# Designing a minibinder against prophage ps3 protein 01

The target was prophage ps3 protein 01 from Lactobacillus.

Target sequence: MISEEKIVNWLAVKSDVNVKMFPERDELTQLRLQKLLYFIQGTYLSLYDEKLFDDEIVHADYGPLAVKAHAKYEGKRKLNSLINWEQALKDFSELNNIPKVSLVLNSVFNKYADVSTSKLVDVTHHQKPWNSVKSGEEISPKVLKEFFDSIVVQANA

Starting binder sequence: DDDDDDELYELLREFIELLLSGDSKEDREELRKVYQRLLKHFRSSKSGRELFEIFKEVFEKYLGFELDDEWFAHFSSPEDFLDFFFVLFNKAR

Predicted complex (target, then binder):
Amino acid sequence: MISEEKIVNWLAVKSDVNVKMFPERDELTQLRLQKLLYFIQGTYLSLYDEKLFDDEIVHADYGPLAVKAHAKYEGKRKLNSLINWEQALKDFSELNNIPKVSLVLNSVFNKYADVSTSKLVDVTHHQKPWNSVKSGEEISPKVLKEFFDSIVVQANA
Amino acid sequence: DDDDDDELYELLREFIELLLSGDSKEDREELRKVYQRLLKHFRSSKSGRELFEIFKEVFEKYLGFELDDEWFAHFSSPEDFLDFFFVLFNKAR
């Protein structure tokens, strides 16, 4: 497993470039972070049958929510001012040197890079994992894997 | 081919120049165009190793520090390499 903070730092680096190079795209907010963490965890569970990071994902009003990440950033909408950019660049390099991790992070980020945060919330509201449990209840790794198996393509090379 | 390598070299040189220049509105707009053209090159390329060799040549020449094979091991894709340096020059320095 990988430290969730390193994953957040990786996303912060990619997101900073994303909005600077494509100004119409959404910045990394806590809400956007939560949607990306859900997609990252589910995709990694599907591809490798294990969690990428140690957090619990629950049903919340605005979609799946990673509990530890939410607690860390509670009350903070914008994350850029909270990032130690020197450390984030170290974490970015470290994770990019791990092929399984780099593949999932880049695949998920690139798939959703131009999708608005409100659209991501709407997407998650129509997916089975969020709809399979009541408010506040955990969306288990098994449920995540089963759903993401249905949308992650293990295509021939 | 040699024409694609020449264009890639020129785009990388422009990227570095724009990273090091002032942050005028015109410079930022040009940087976006150069970055987007670089992404098209990376996604059409068949070989990441060839791309990193051109990166090494350009970045060492214009930034004045050495990139060895361990540096290539830190980046699984050329776009991550560009993103690293963009953030380095704009956030961490």

All structures and binding outcomes described here were computed, not measured.

## Binder helices 2 and 4

Trial 1 made the changes L31->K + Y35->I + D80->E + L88->T, and the variant was predicted to bind far worse than the starting design. In binder helix 2, L31 and Y35 had rested against target M21. In helix 4, D80 had formed a salt bridge with target K14 and a hydrogen bond with N106. None of these three replacements kept a steady contact. The binder adopted a different pose, with T88 meeting target K20 instead of L89.

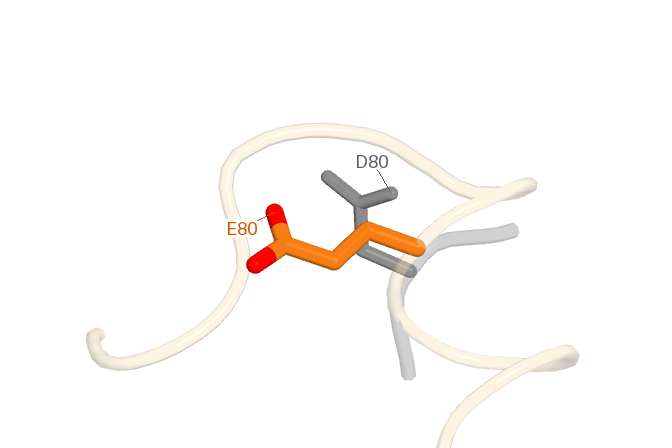
D80->E with the old binder laid onto the new pose, old side chain gray and new orange; target residues, blue in the close-ups, are too distant to appear here. Throughout, dashed lines are the polar contacts of just the one model drawn; only those that persist from model to model count as bonds in the text.

Trial 2 tested L88->A alone, and predicted binding was essentially unchanged. Alanine only grazed target L89, which leucine had lain against. Meanwhile, the salt bridge to target K14 passed from binder D80 to E79, and binder F15 reached target M21. These adjustments may have offset the shorter side chain. The starting design remained the current lead.

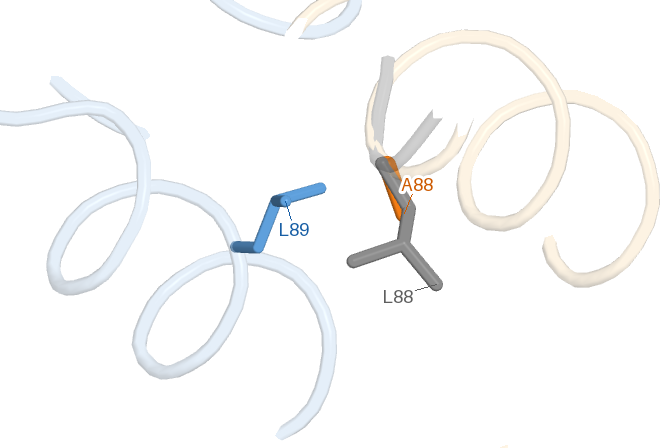
L88->A beside target L89.

In trial 3, Q36->M + D83->N + F84->L + F86->H gave a large predicted loss. The model could not place the variant reliably, so only the old contacts offered clues. Binder Q36 had hydrogen-bonded to the backbone of target M21, and D83 had paired with target K14. Binder F84 had covered target L89 and F92, while F86 covered V17, K20 and M21. Removing a charge and two large hydrophobic rings together probably cost too much.

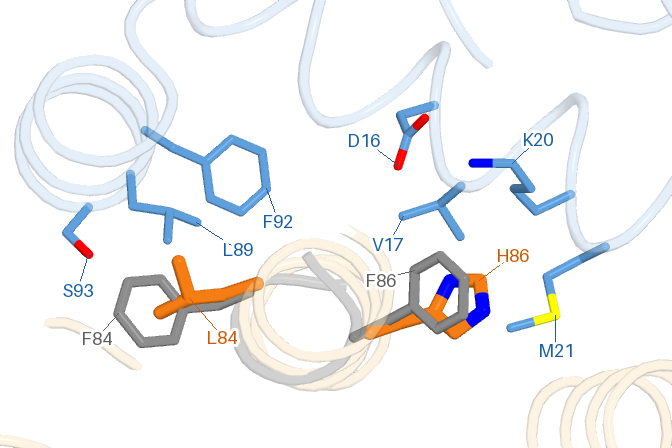
F84->L + F86->H laid onto the earlier pose, near target V17, K20, M21, L89 and F92.

Trial 4, R32->Q + Q36->L + D80->E + A92->E, left the binder much less likely to bind, by the model, and its position uncertain. Binder R32 and Q36 had hydrogen-bonded to the target backbone at K20 and M21, a role that a leucine side chain cannot fill. The changes also lengthened the acid facing target K14 and put a charge where binder A92 had brushed hydrophobic target L89.

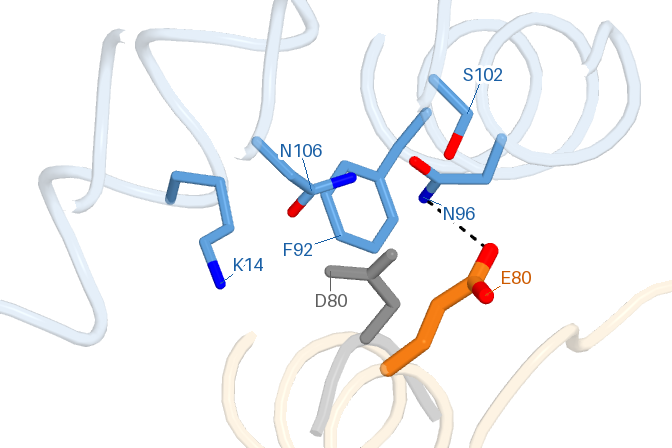
D80->E with target K14, F92, N96, S102 and N106.

Trial 5 combined Y35->L + Q36->V + D83->V + F86->I and was predicted to be strongly deleterious. No dependable pose emerged. Binder Y35 and F86 had both lain against target V17 and M21, which smaller aliphatic groups may cover less well. The valines could supply neither the hydrogen bond of binder Q36 nor the salt bridge of D83.

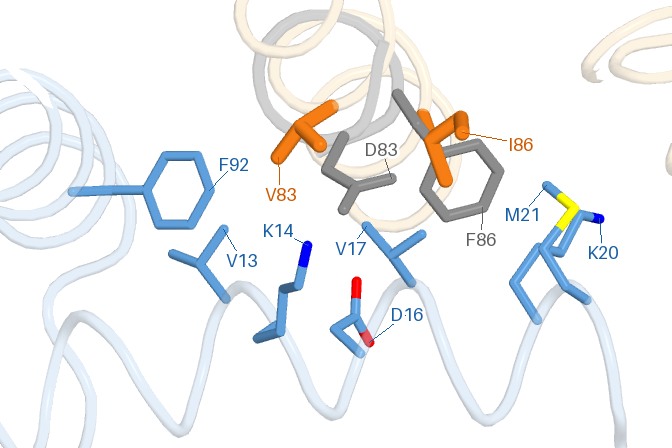
D83->V + F86->I near target K14, V17, K20 and M21.

## The loop before helix 4 and the helix's far end

With W71->L + H74->G + N90->L + K91->R in trial 6, predicted binding improved. In the binder's loop, W71 had made no steady contact and H74 had leaned on target S93. Now L71 formed backbone hydrogen bonds with target S93 and N97, while G74 and A73 bonded to N97. Neighboring F75 settled against target S93 and N96.

In helix 4, neither L90 nor R91 held a steady contact, although K91 had paired with target D16. The benefit therefore plausibly came from the loop, where smaller side chains may have let the backbone approach the target. All four changes entered the current lead.

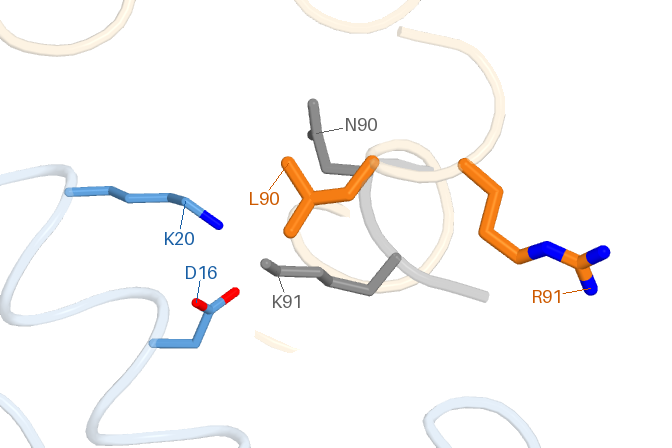
K91->R + N90->L near target D16 and K20, with the old binder laid onto the new pose.

Trial 7 introduced F42->L + L51->V + S76->V + A92->F and produced a predicted gain. Binder S76 had only skimmed target S102, whereas valine lay against P99 and L103. At the end of helix 4, binder F92 reached target W85, E86 and L89, where alanine had held no steady contact. Positions 42 and 51 had none before or after. Added hydrophobic contact was a likely explanation, though no change was isolated. All four were carried forward.

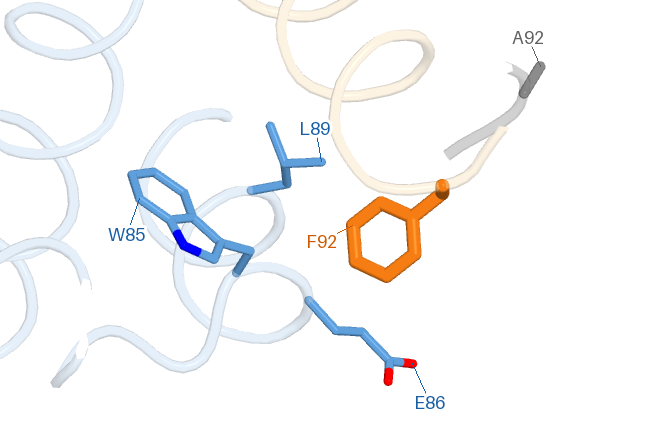
A92->F with target W85, E86 and L89, the old binder laid onto the new pose.

Trial 8 changed only S77->L, and the design was predicted to bind better. Serine in this loop position had scarcely reached target N106, while leucine rested against it, presumably burying more surface. Helix 2 also adjusted: binder R28 took over from R32 in contacting target P23 and hydrogen-bonding to the K20 backbone. This variant became the current lead.

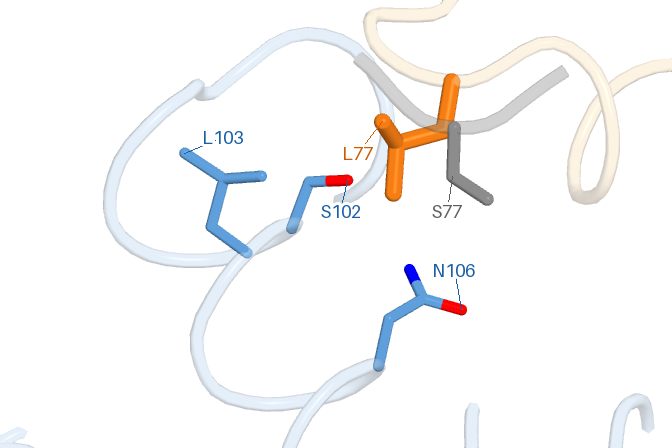
S77->L with target S102, L103 and N106.

## Contacts around target K14, K20, M21 and L89

In trial 9, L19->P + R28->K + D83->H + V87->I sharply reduced predicted binding. Binder H83 still touched target K14 but lacked aspartate's salt bridge, and K28 lost arginine's hydrogen bond to the target K20 backbone. Binder I87 kept target W85 and L89 but exchanged V13 for D16 and V17. Proline may also have disturbed helix 1, where L19 had only brushed the target. The current lead was retained.

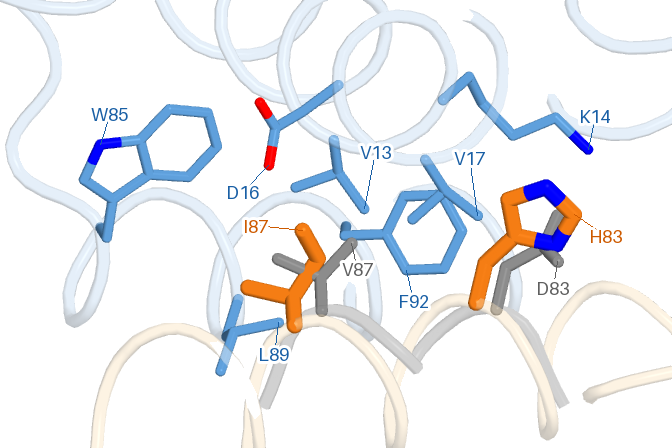
V87->I + D83->H near target V13, K14, D16, V17, W85 and L89.

Trial 10 applied L88->A to the current lead, and the change was predicted to be deleterious. As in trial 2, contact with target L89 faded. This time binder R28 and A73 also lost hydrogen bonds, to target K20 and N97, although L71 gained one to N97. The value of this leucine apparently depended on how the surrounding interface adjusted.

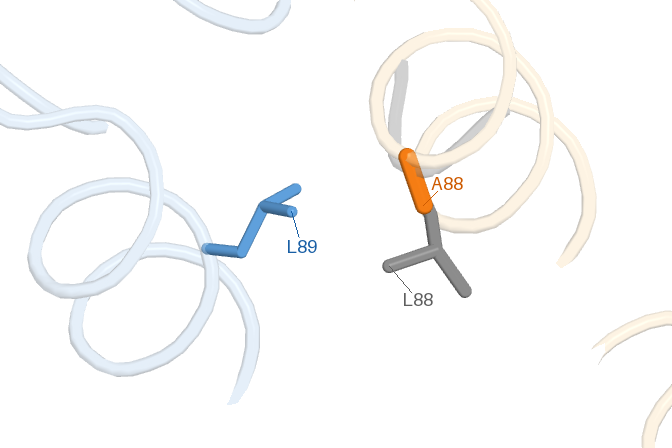
L88->A and target L89.

After L31->V in trial 11, the binder was less likely to bind, by the model. Leucine had reached from helix 2 to target M21, but valine made no steady contact, and nearby binder R28 lost its hydrogen bond to target K20. Valine is also hydrophobic, so its shorter reach or branching near the backbone was the probable drawback. Leucine was kept.

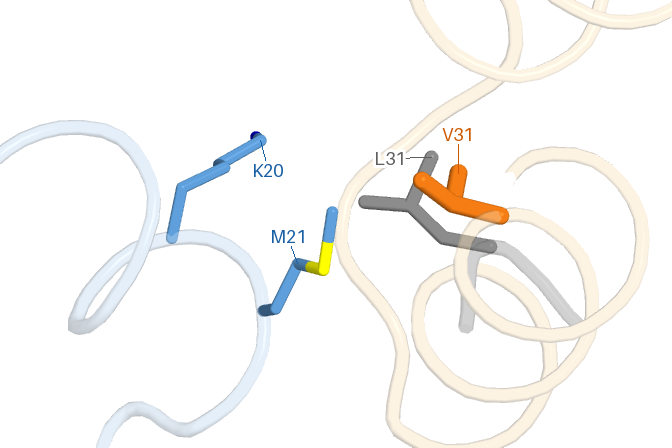
L31->V near target K20 and M21.

## The aromatic contacts and their neighbors

Trial 12, L31->I + A73->L + D80->E + F92->M, brought a large predicted loss. Binder I31 made only slight contact with target M21, and binder M92 missed target L89. Binder E80 kept the hydrogen bonds to target S102 and N106 but lost the K14 salt bridge, suggesting that side-chain length mattered as well as charge. The backbone bond from binder position 73 to target N97 survived.

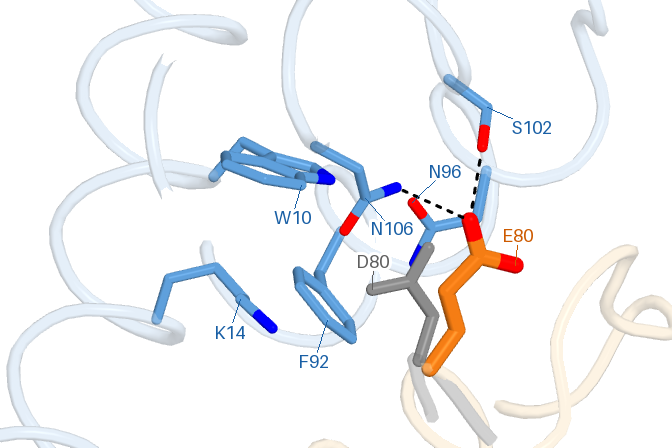
D80->E with target W10, K14, F92, N96, S102 and N106.

The trial 13 variant, R28->G + L31->I + F75->L + L88->R, was predicted to bind far worse. Binder F75 had spanned target F92, S93 and N96, whereas leucine merely grazed N97, and binder A73 and V76 lost their backbone hydrogen bonds. The ring may have helped seat the whole loop. In helix 2, G28 lacked arginine's bond to target K20, and I31 hardly reached M21. Binder R88 still contacted target L89.

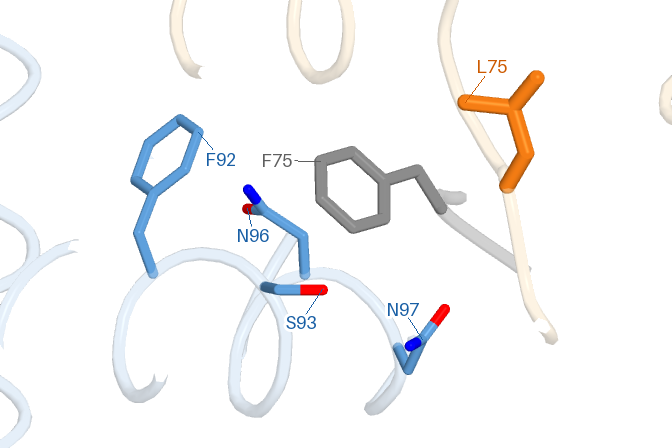
F75->L with target F92, S93, N96 and N97.

Predicted binding was reduced in trial 14 by L19->E + R28->M + L90->E + F92->W. Binder E90 formed a salt bridge with target K20, which L90 had by then been resting against. However, binder W92 lost the contacts with target W85, E86 and L89, perhaps because its larger ring fitted poorly. Binder M28 only skimmed target K20, leaving R32 to bond to that backbone, and E19 made no steady contact. The new charge pair apparently could not compensate.

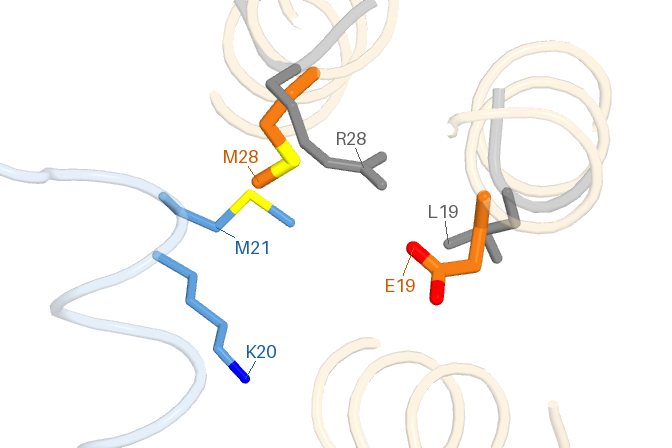
R28->M + L19->E near target K20 and M21, with the old binder laid onto the new pose.

Trial 15 tested Y35->R + L71->M + E79->D + F84->W, which was predicted to be strongly deleterious. Binder R35 still met target M21, and W84 kept target L89 and F92 while adding a hydrogen bond to the L89 backbone. However, binder M71 lost the bond to target S93, and D79 lost glutamate's faint contacts. Binder F75, L77 and D80 each gave up a contact too, suggesting that the loop and the start of helix 4 had loosened.

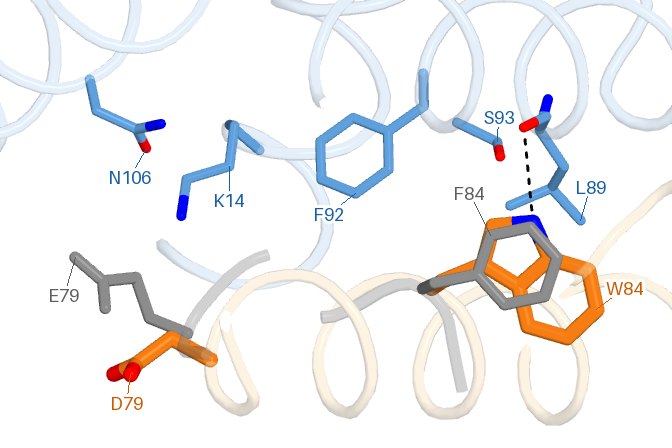
F84->W + E79->D near target K14, L89, F92, S93 and N106.

For Y35->V + F75->K + V76->T + V87->L in trial 16, predicted binding fell steeply, and the model found no reliable arrangement. Binder Y35 had contacted target M21, while V87 had fitted against V13, W85 and L89. Binder F75 and V76 had covered the stretch from target F92 to S102. Making that loop pair charged and polar could have weakened its fit, but the new contacts were unknown.

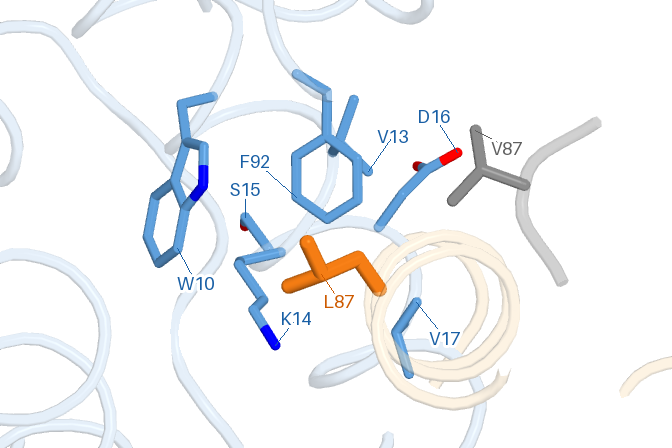
V87->L laid onto the earlier pose, near target W10, V13, D16 and V17.

## What this target wants from a binder

The best design came from trial 8 and was predicted to bind far better than the start. It carried F42->L + L51->V + W71->L + H74->G + S76->V + S77->L + N90->L + K91->R + A92->F.

Final binder sequence: DDDDDDELYELLREFIELLLSGDSKEDREELRKVYQRLLKHLRSSKSGREVFEIFKEVFEKYLGFELDDELFAGFVLPEDFLDFFFVLFLRFR

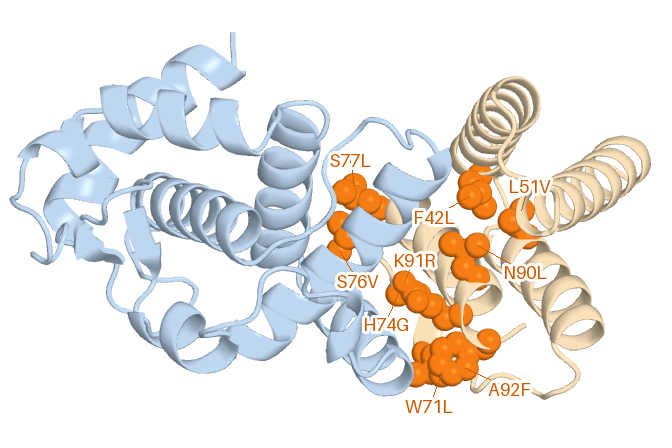
The final complex, with the target pale blue, the binder pale orange and side chains that differ from the start as orange spheres.

The predictions favored a hydrophobic face on binder helix 4, with phenylalanine at 84, 86 and 92, valine at 87 and leucine at 88 covering target V13, V17, M21, W85, L89 and F92. Beside it, binder D80 and D83 paired with target K14. In the confidently modelled final complex, binder R91 also paired with target D16, and D23 with K20.

On helix 2, they favored L31 and Y35 against target M21, with arginines at 28 and 32 hydrogen-bonding to the target backbone. In the loop, they favored backbone bonds to target S93, N96 and N97, accompanied by hydrophobic side chains at binder 71, 75, 76 and 77.

Single changes directly supported leucine at 31 and 77 and, in the later design, at 88. The other preferences were inferred from grouped changes. On that evidence, the predictions argued against lengthening binder D80, neutralizing D83, shortening or branching L31 near its backbone, and replacing the contacting phenylalanines, even with larger rings.